# A nanobody against the helices and strands of a Vibrio quinol monooxygenase

The site on this putative quinol monooxygenase, from an unclassified Vibrio, posed a mixed chemical problem. Hydrophobic side chains from helices and strands lay among lysines, glutamates and accessible backbone, so a binder had to cover nonpolar surface while accommodating the polar groups around it. All structures and outcomes described here came from modelling, and none from experiment.

Target sequence: MANLTILAKIEAKPGQSEFVKQEVLKLVTPSRQDEGCIEYRLQADNNNDGLFVMFEVWQSSEMLKKHMETEHFQAFVKNTEGKIEPLVVNEMTELA

Starting nanobody: EVQLVESGGGLVQAGGSLRLSCVASGITKPRIQMAWYRQPPGNERDWVATIIFGVTFYADSVKGRFTVSRDNAKNTLYLQMNSLEPEDTATYYCWDQQNKIWGQGTLVTVSS

Predicted starting complex, target first:
């Protein structure tokens, strides 16, 4: 099966940018250790300090599902409850 | 156009259960990410639960009592609500992230 490319948008609500930044940063190292993780790279928007994008590549959709079930991902969701807009997860095809 | 129609709301006593349904029609995009929200009387809309790629997430206030599931053949998202408390009284809304659309809501009233 082809690898799965993901762009996950995390947008902090007003006043929550620094808190959300720290929570999303805590995801990086444990997520890179999750089974099937090929890429896990956090981006910050240069013009919106509350907007973050995680660029991810997974070996399969099953591995992505397992990642989202981990304690570190579940903790991220719990800790950011009420502080972010709903997560936006886009499944992507690499074109170039 | 995608339309979401919630149903299953009603009056229930504390400790009781209800199952809400959200039926989608006019599908134009994959429905990968959907959510339930609720708006208590006189308050803002609060997040209840989300399903992304079949993985579910819950607000702390409902975890262990509420369960999201879906039936892809019927284009239906469910919210099973157990051990209901008066604080669960709200209008419940379904949200489809890919299509950027809300349902019209279904009212749940939990009496003491």
């Amino acid at each position: 099966m082809a690898n799965l490319t993901i762009l996950a948008k995390i947008e902090a609500k007003p006043g929550q940018s620094e808190f959300v930044k720290q929570e999303v940063l805590k995801l990086v190292t444990p997520s890179r250790q999750d089974e099937g993780c090929i890429e896990y790279r956090l981006q910050a928007d240069n013009n919106n300090d509350g907007l973050f994008v995680m660029f991810e590549v997974w070996q399969s959709s099953e591995m992505l599902k397992k990642h989202m079930e981990t304690e570190h991902f579940q903790a991220f969701v719990k800790n950011t409850e009420g502080k972010i807009e709903p997560l936006v997860v886009n499944e992507m095809t690499e074109l170039a | 156009e995608v339309q979401l129609v919630e149903s299953g709301g009603g009056l229930v006593q504390a400790g009781g259960s209800l199952r809400l349904s959200c039926v989608a029609s006019g599908i134009t995009k994959p429905r990968i990410q959907m959510a339930w929200y609720r708006q208590p009387p006189g308050n803002e809309r609060d997040w209840v639960a989300t399903i992304i790629f079949g993985v579910t997430f819950y607000a702390d206030s409902v975890k262990g009592r509420f369960t999201v599931s879906r039936d892809n053949a019927k284009n239906t998202l469910y919210l099973q609500m157990n051990s209901l408390e008066p604080e669960d009284t709200a209008t419940y809304y379904c949200w489809d992230q890919q299509n950027k659309i809300w349902g019209q809501g279904t009212l749940v009233t939990v009496s003491s």

Residues are numbered sequentially along each chain, not by an antibody scheme. In the starting model, the binder's CDR2 residues I52, F53, V55 and F57 covered the region around the target's M68, while binder Q33 hydrogen-bonded to the backbone of target L87 and V89. Each trial was built on and compared with the baseline, the best design up to that point.

## CDR2 and the neighbouring CDR1

Trial 1, V55P+F57L, left predicted affinity about the same. In CDR2, proline kept the target's M68 but let go of K65 and E69, while leucine kept M68 and F73 but gave up Q74 and V77. The binder's framework may have compensated, since its W47 reached target V77 and its K63 hydrogen-bonded to target Q74.

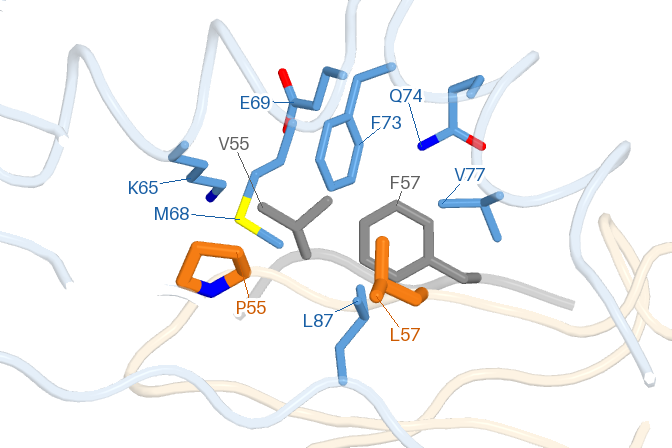
V55P+F57L, with old side chains in gray, new ones in orange and target residues, including K65, M68, E69 and F73, in blue. Only one of the repeated predictions is pictured each time, with dashes for its possible hydrogen bonds; the text counts only contacts that most of the models share.

With Q33D+F53D in trial 2, predicted affinity fell sharply, and the model could not place the binder reliably. The binder's Q33 had bonded to strand backbone, and its F53 had rested on the target's I6, L64, V89 and E91. Bringing carboxylates near backbone carbonyls and a glutamate was probably unfavorable, though the two effects could not be separated.

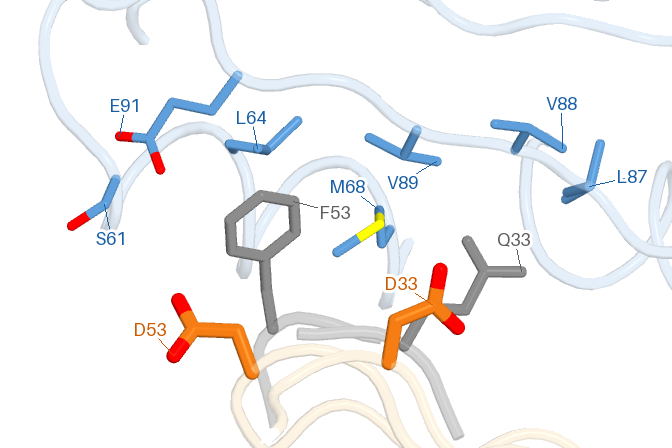
Q33D+F53D laid onto the earlier design's pose, near target L64, L87, V89 and E91.

Trial 3, I52W, was predicted to impair binding. Isoleucine had bridged the target's helical M68 and strand residue V89, whereas tryptophan gave no dependable pose. The large indole may have lacked room among the binder residues then surrounding it.

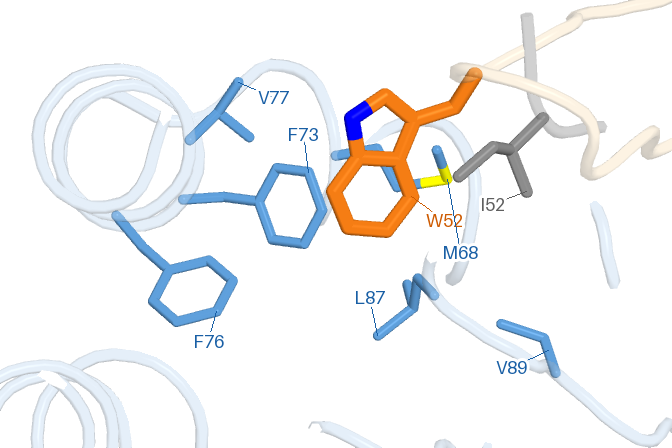
I52W beside target M68, F73, L87 and V89.

Predicted affinity was much lower for I52K+F57M in trial 4. The arrangement of the complex became uncertain, so nothing could be identified as replacing the binder's I52 and F57 contacts. A charge between the target's M68 and V89 could have been costly, but losing the ring against target F73 may also have mattered.

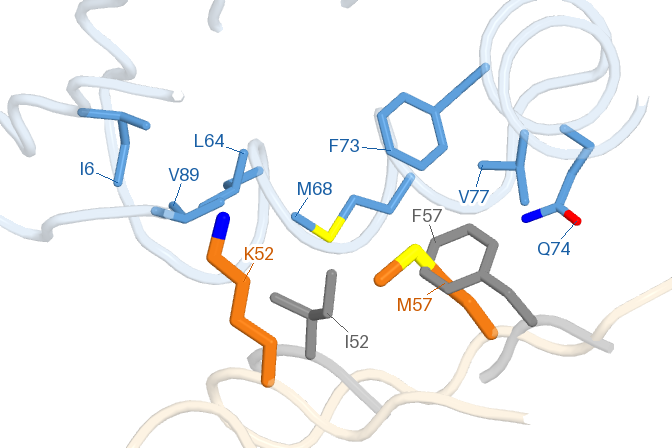
I52K+F57M among target M68, F73, V77 and V89.

In trial 5, F53K made no appreciable difference to predicted affinity. Lysine traded the ring's contacts with the target's I6, L64 and V89 for a salt bridge to E91, and the binder's Q33 and I52 lost their interactions with target V89. The charge pair seemed only to offset those losses.

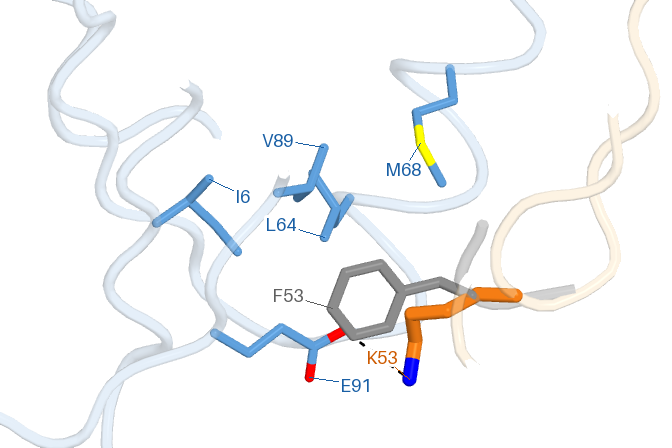
F53K near target I6, L64, V89 and E91.

F53Q, in trial 6, was likewise predicted to bind about as tightly as the baseline. Glutamine lay against the target's M68 and hydrogen-bonded to E91, while the binder's D60 gained a salt bridge to target K78. Position 53 apparently tolerated a polar side chain able to partner that glutamate.

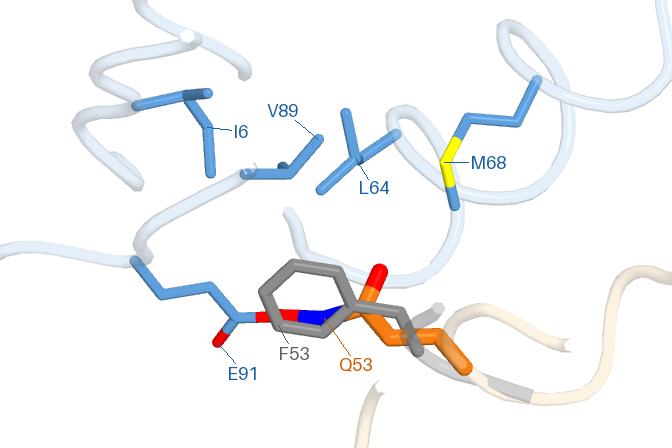
F53Q near target L64, M68, V89 and E91.

Trial 7 introduced F57H, and predicted affinity fell. Phenylalanine had covered the target's M68, F73, Q74 and V77, but with histidine the docking was unresolved. The more polar imidazole was probably a poor match for this largely hydrophobic helical patch.

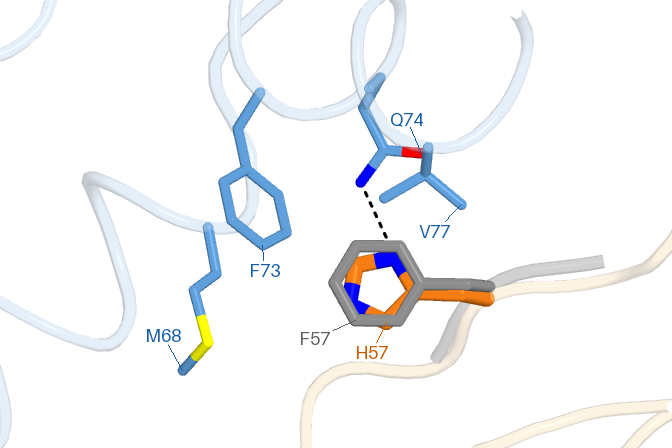
F57H facing target M68, F73, Q74 and V77.

The Q33E variant of trial 8 was predicted to bind more weakly, and it had no trustworthy pose. Glutamate has nearly the shape of glutamine but lacks its hydrogen-bond donor. That suggested the binder's amide had been useful as a donor to the backbone of the target's L87 and V89.

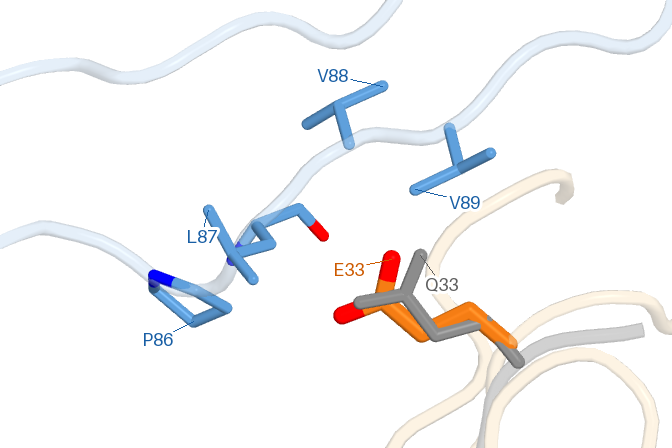
Q33E beside the target segment from P86 to V89.

Predicted affinity held steady with I32T+F57Y in trial 9. In CDR1, isoleucine had only grazed the target's E91, whereas threonine hydrogen-bonded to it. Tyrosine kept the target's M68, F73 and V77 but lost Q74. None of the mutations tried so far was carried forward.

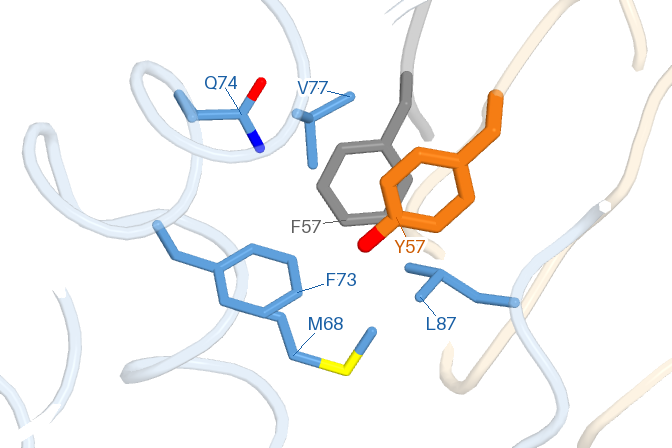
F57Y from the I32T+F57Y variant, with target M68, F73, Q74 and V77.

## CDR2 between helix and strand

Trial 10, F53L, was predicted to improve binding and became the baseline. Leucine kept contact with the target's E91 but gave up I6, L64 and V89, so the contacts did not explain the gain. A smaller nonpolar side chain may simply have fitted more comfortably.

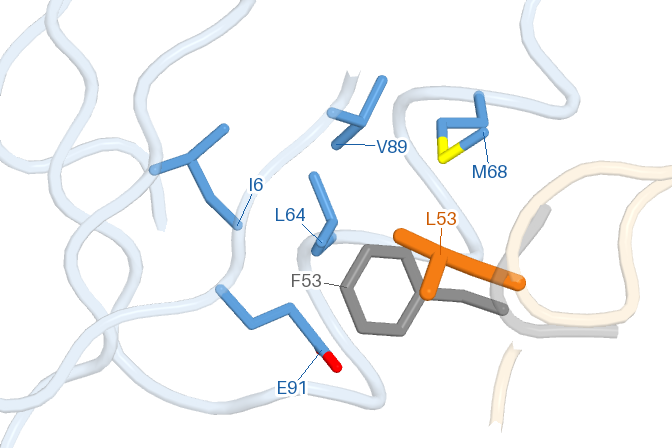
F53L near target I6, L64, V89 and E91.

Predicted affinity rose again with F57L in trial 11, and this mutation joined F53L in the baseline. Leucine retained only F73 of the target's helical patch, while the binder's D60 gained a backbone hydrogen bond to target E81. A subtle resettling of the framework may have outweighed the lost packing.

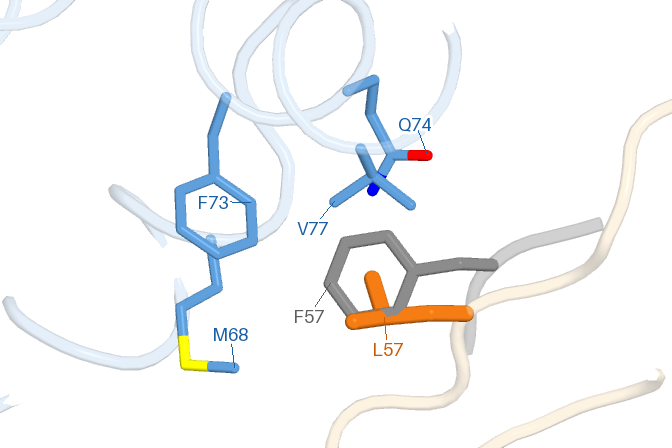
F57L facing target M68, F73, Q74 and V77.

For I52T in trial 12, predicted affinity was far lower, and no reliable complex emerged. Threonine is branched like isoleucine but shorter and polar. It probably could not supply the nonpolar bulk that had linked the target's M68 and V89.

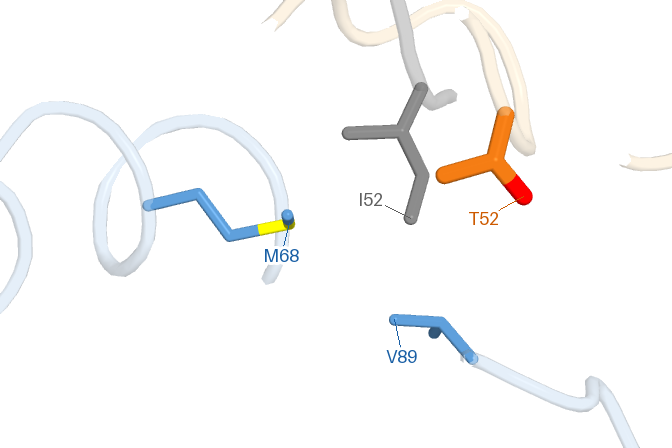
I52T beside target M68 and V89.

Trial 13, L57G, was predicted to weaken binding. Glycine lost the contact with the target's F73, and the binder shifted. Its W47 moved from target V77 and E81 to P86, and its L53 left target E91. New polar contacts, including a salt bridge from binder K63 to target E81, did not seem to replace the anchoring side chain.

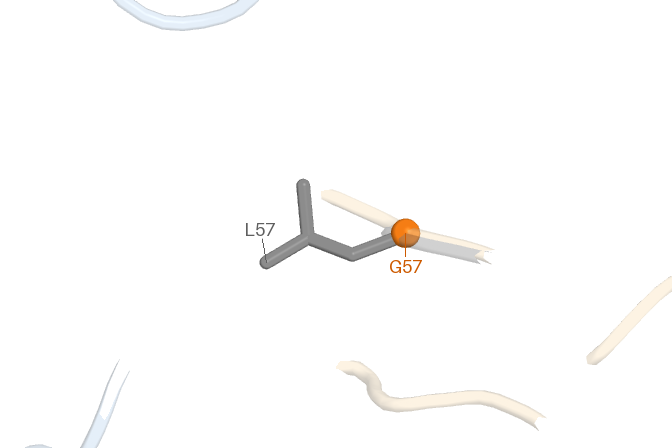
L57G with the old binder laid onto the new pose, where no target residue is close enough to be drawn.

In trial 14, I32L+I52W was predicted to bind more tightly, and both mutations entered the baseline. The binder's L32 made no consistent contact, but its W52 extended beyond the target's M68 and V89 to I6, L64 and E91, also hydrogen-bonding to E91. Binder Q33 exchanged its bond to the target's L87 backbone for one to E91, and binder E44 formed a salt bridge with target K13.

Tryptophan had lowered predicted affinity in trial 3, so context mattered. The leucines now at binder positions 32, 53 and 57 may have made room for it, although no variant isolated the cause.

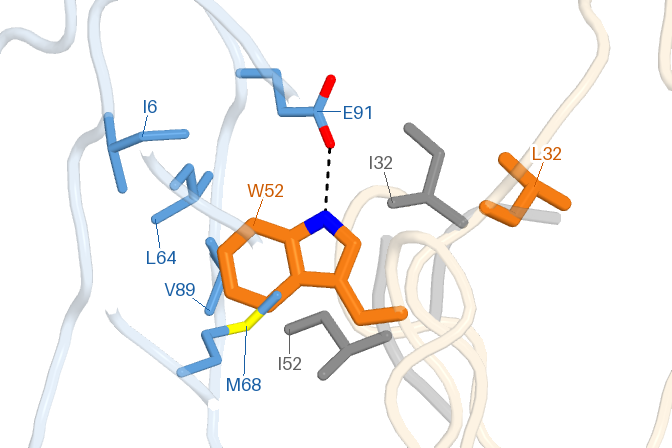
I32L+I52W near target I6, L64, M68, V89 and E91.

Predicted affinity dropped with L57I in trial 15. Isoleucine touched the target's V77 as well as F73, but the backbone hydrogen bond between binder D60 and target E81 disappeared. Branching close to the backbone may have disturbed how this stretch of the binder sat.

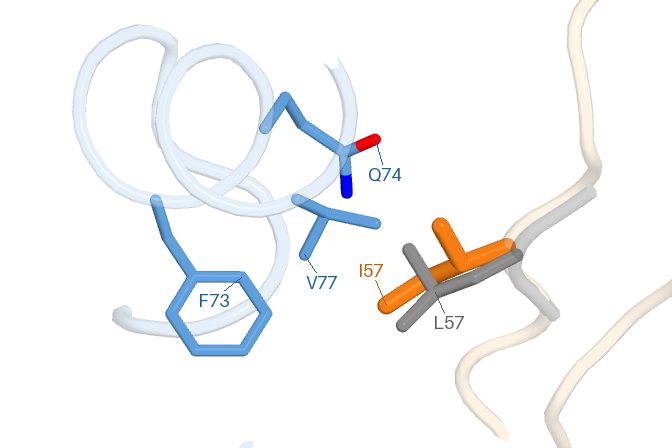
L57I facing target F73, Q74 and V77.

## The loops along the strand and the adjoining helices

Trial 16, R31Y, left predicted affinity essentially unchanged and was not kept. Both side chains at this CDR1 position merely brushed the target's E91, as expected of a peripheral residue. Binder Q33 bonded to the target's V89 backbone and binder Q97 reached target L87, without evident benefit.

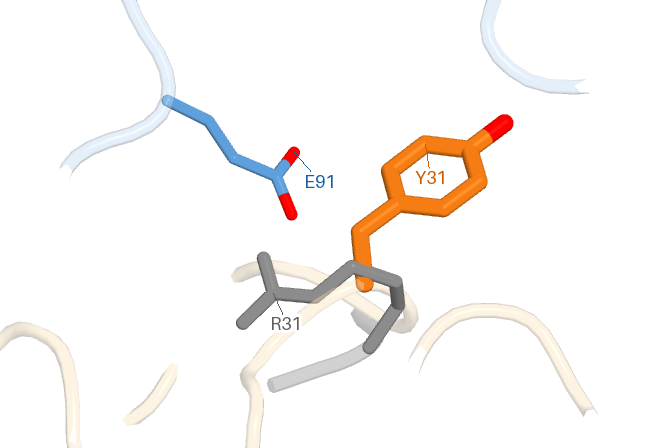
R31Y near target E91.

Q97I+K100W, in CDR3, was predicted to impair binding in trial 17. The binder's Q97 had shared a main-chain hydrogen bond with target V89, whereas isoleucine made packing contacts with V88 and V89. Tryptophan, like the lysine before it, lay against target V88. Binder W52 also lost target I6 and binder L53 lost target M68, so the added hydrophobic bulk may have unsettled the wider interface.

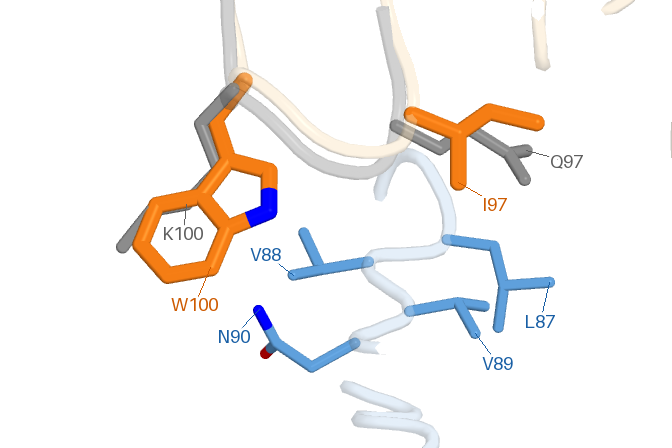
Q97I+K100W along target L87, V88, V89 and N90.

With L57F+K100G in trial 18, predicted affinity rose sharply, and the pair became part of the baseline. Phenylalanine added the target's Q74 and V77 to F73. Glycine largely withdrew from target V88, which binder W95 now touched, while binder Q33 bonded to the target's V89 backbone and binder Q97 met target L87. Binder W52 lost target I6.

Removing the lysine may have let CDR3 settle against the strand. Since leucine had been preferred at position 57 in trial 11, however, the ring's value may have depended on context, and neither mutation could be credited alone.

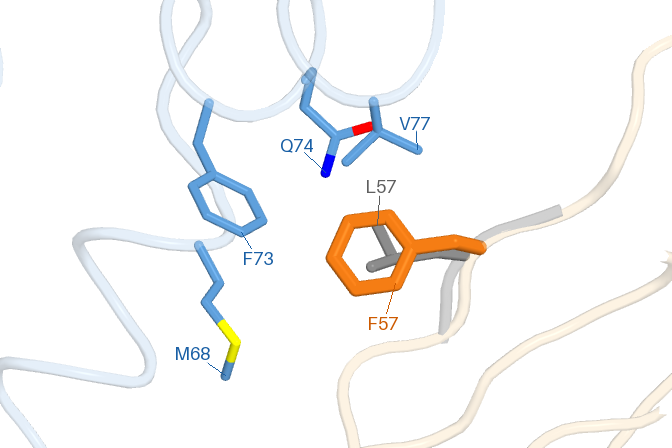
L57F from the L57F+K100G variant, with target M68, F73, Q74 and V77.

Trial 19, L53F, was predicted to bind more weakly. Leucine had lain along the target's helix at S61, L64, K65 and M68, while phenylalanine gave up K65 and reached E91. The ring may have crowded the binder's neighbouring W52, and the result agreed with the preference for leucine in trial 10.

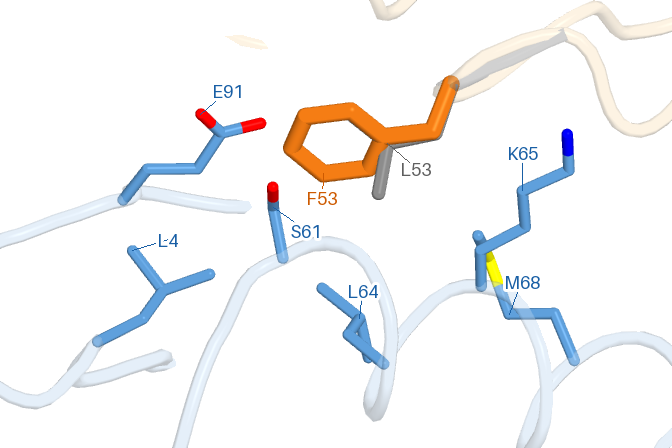
L53F among target S61, L64, K65, M68 and E91.

## The whole interface

The best design was that of trial 18, which differed from the start by I32L+I52W+F53L+K100G. Its predicted affinity was far higher than the starting nanobody's, and its interface was modelled with confidence.

Final nanobody: EVQLVESGGGLVQAGGSLRLSCVASGITKPRLQMAWYRQPPGNERDWVATIWLGVTFYADSVKGRFTVSRDNAKNTLYLQMNSLEPEDTATYYCWDQQNGIWGQGTLVTVSS

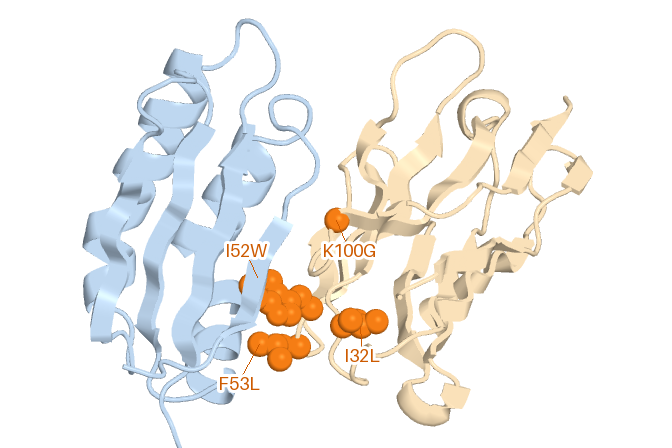
The final complex, with the target in pale blue, the binder in pale orange and the side chains that differ from the start as orange spheres.

The predictions favored a hydrophobic CDR2 with well-matched neighbours. Binder position 52 needed nonpolar bulk between the target's M68 and V89, and tryptophan, in suitable surroundings, also offered a hydrogen bond to E91. Leucine was preferred at 53, with V55 continuing the contact along the helix. Position 57 favored phenylalanine or leucine against target F73, depending on context.

Along the strand, the models favored a neutral amide at binder position 33, bonding to the target's V89 backbone and E91. The best design also had Q97 paired with that backbone, W95 over target P86 and V88, and glycine at 100. Its framework added W47 against target V77 and salt bridges from E44 and D60 to target K13 and K78.

The predictions argued against an acid at binder position 33, threonine at 52, phenylalanine at 53, and histidine, glycine or isoleucine at 57. They also disfavored the combinations Q33D+F53D, I52K+F57M and Q97I+K100W. Throughout, extra contacts were a less dependable guide than how well a side chain suited its surroundings.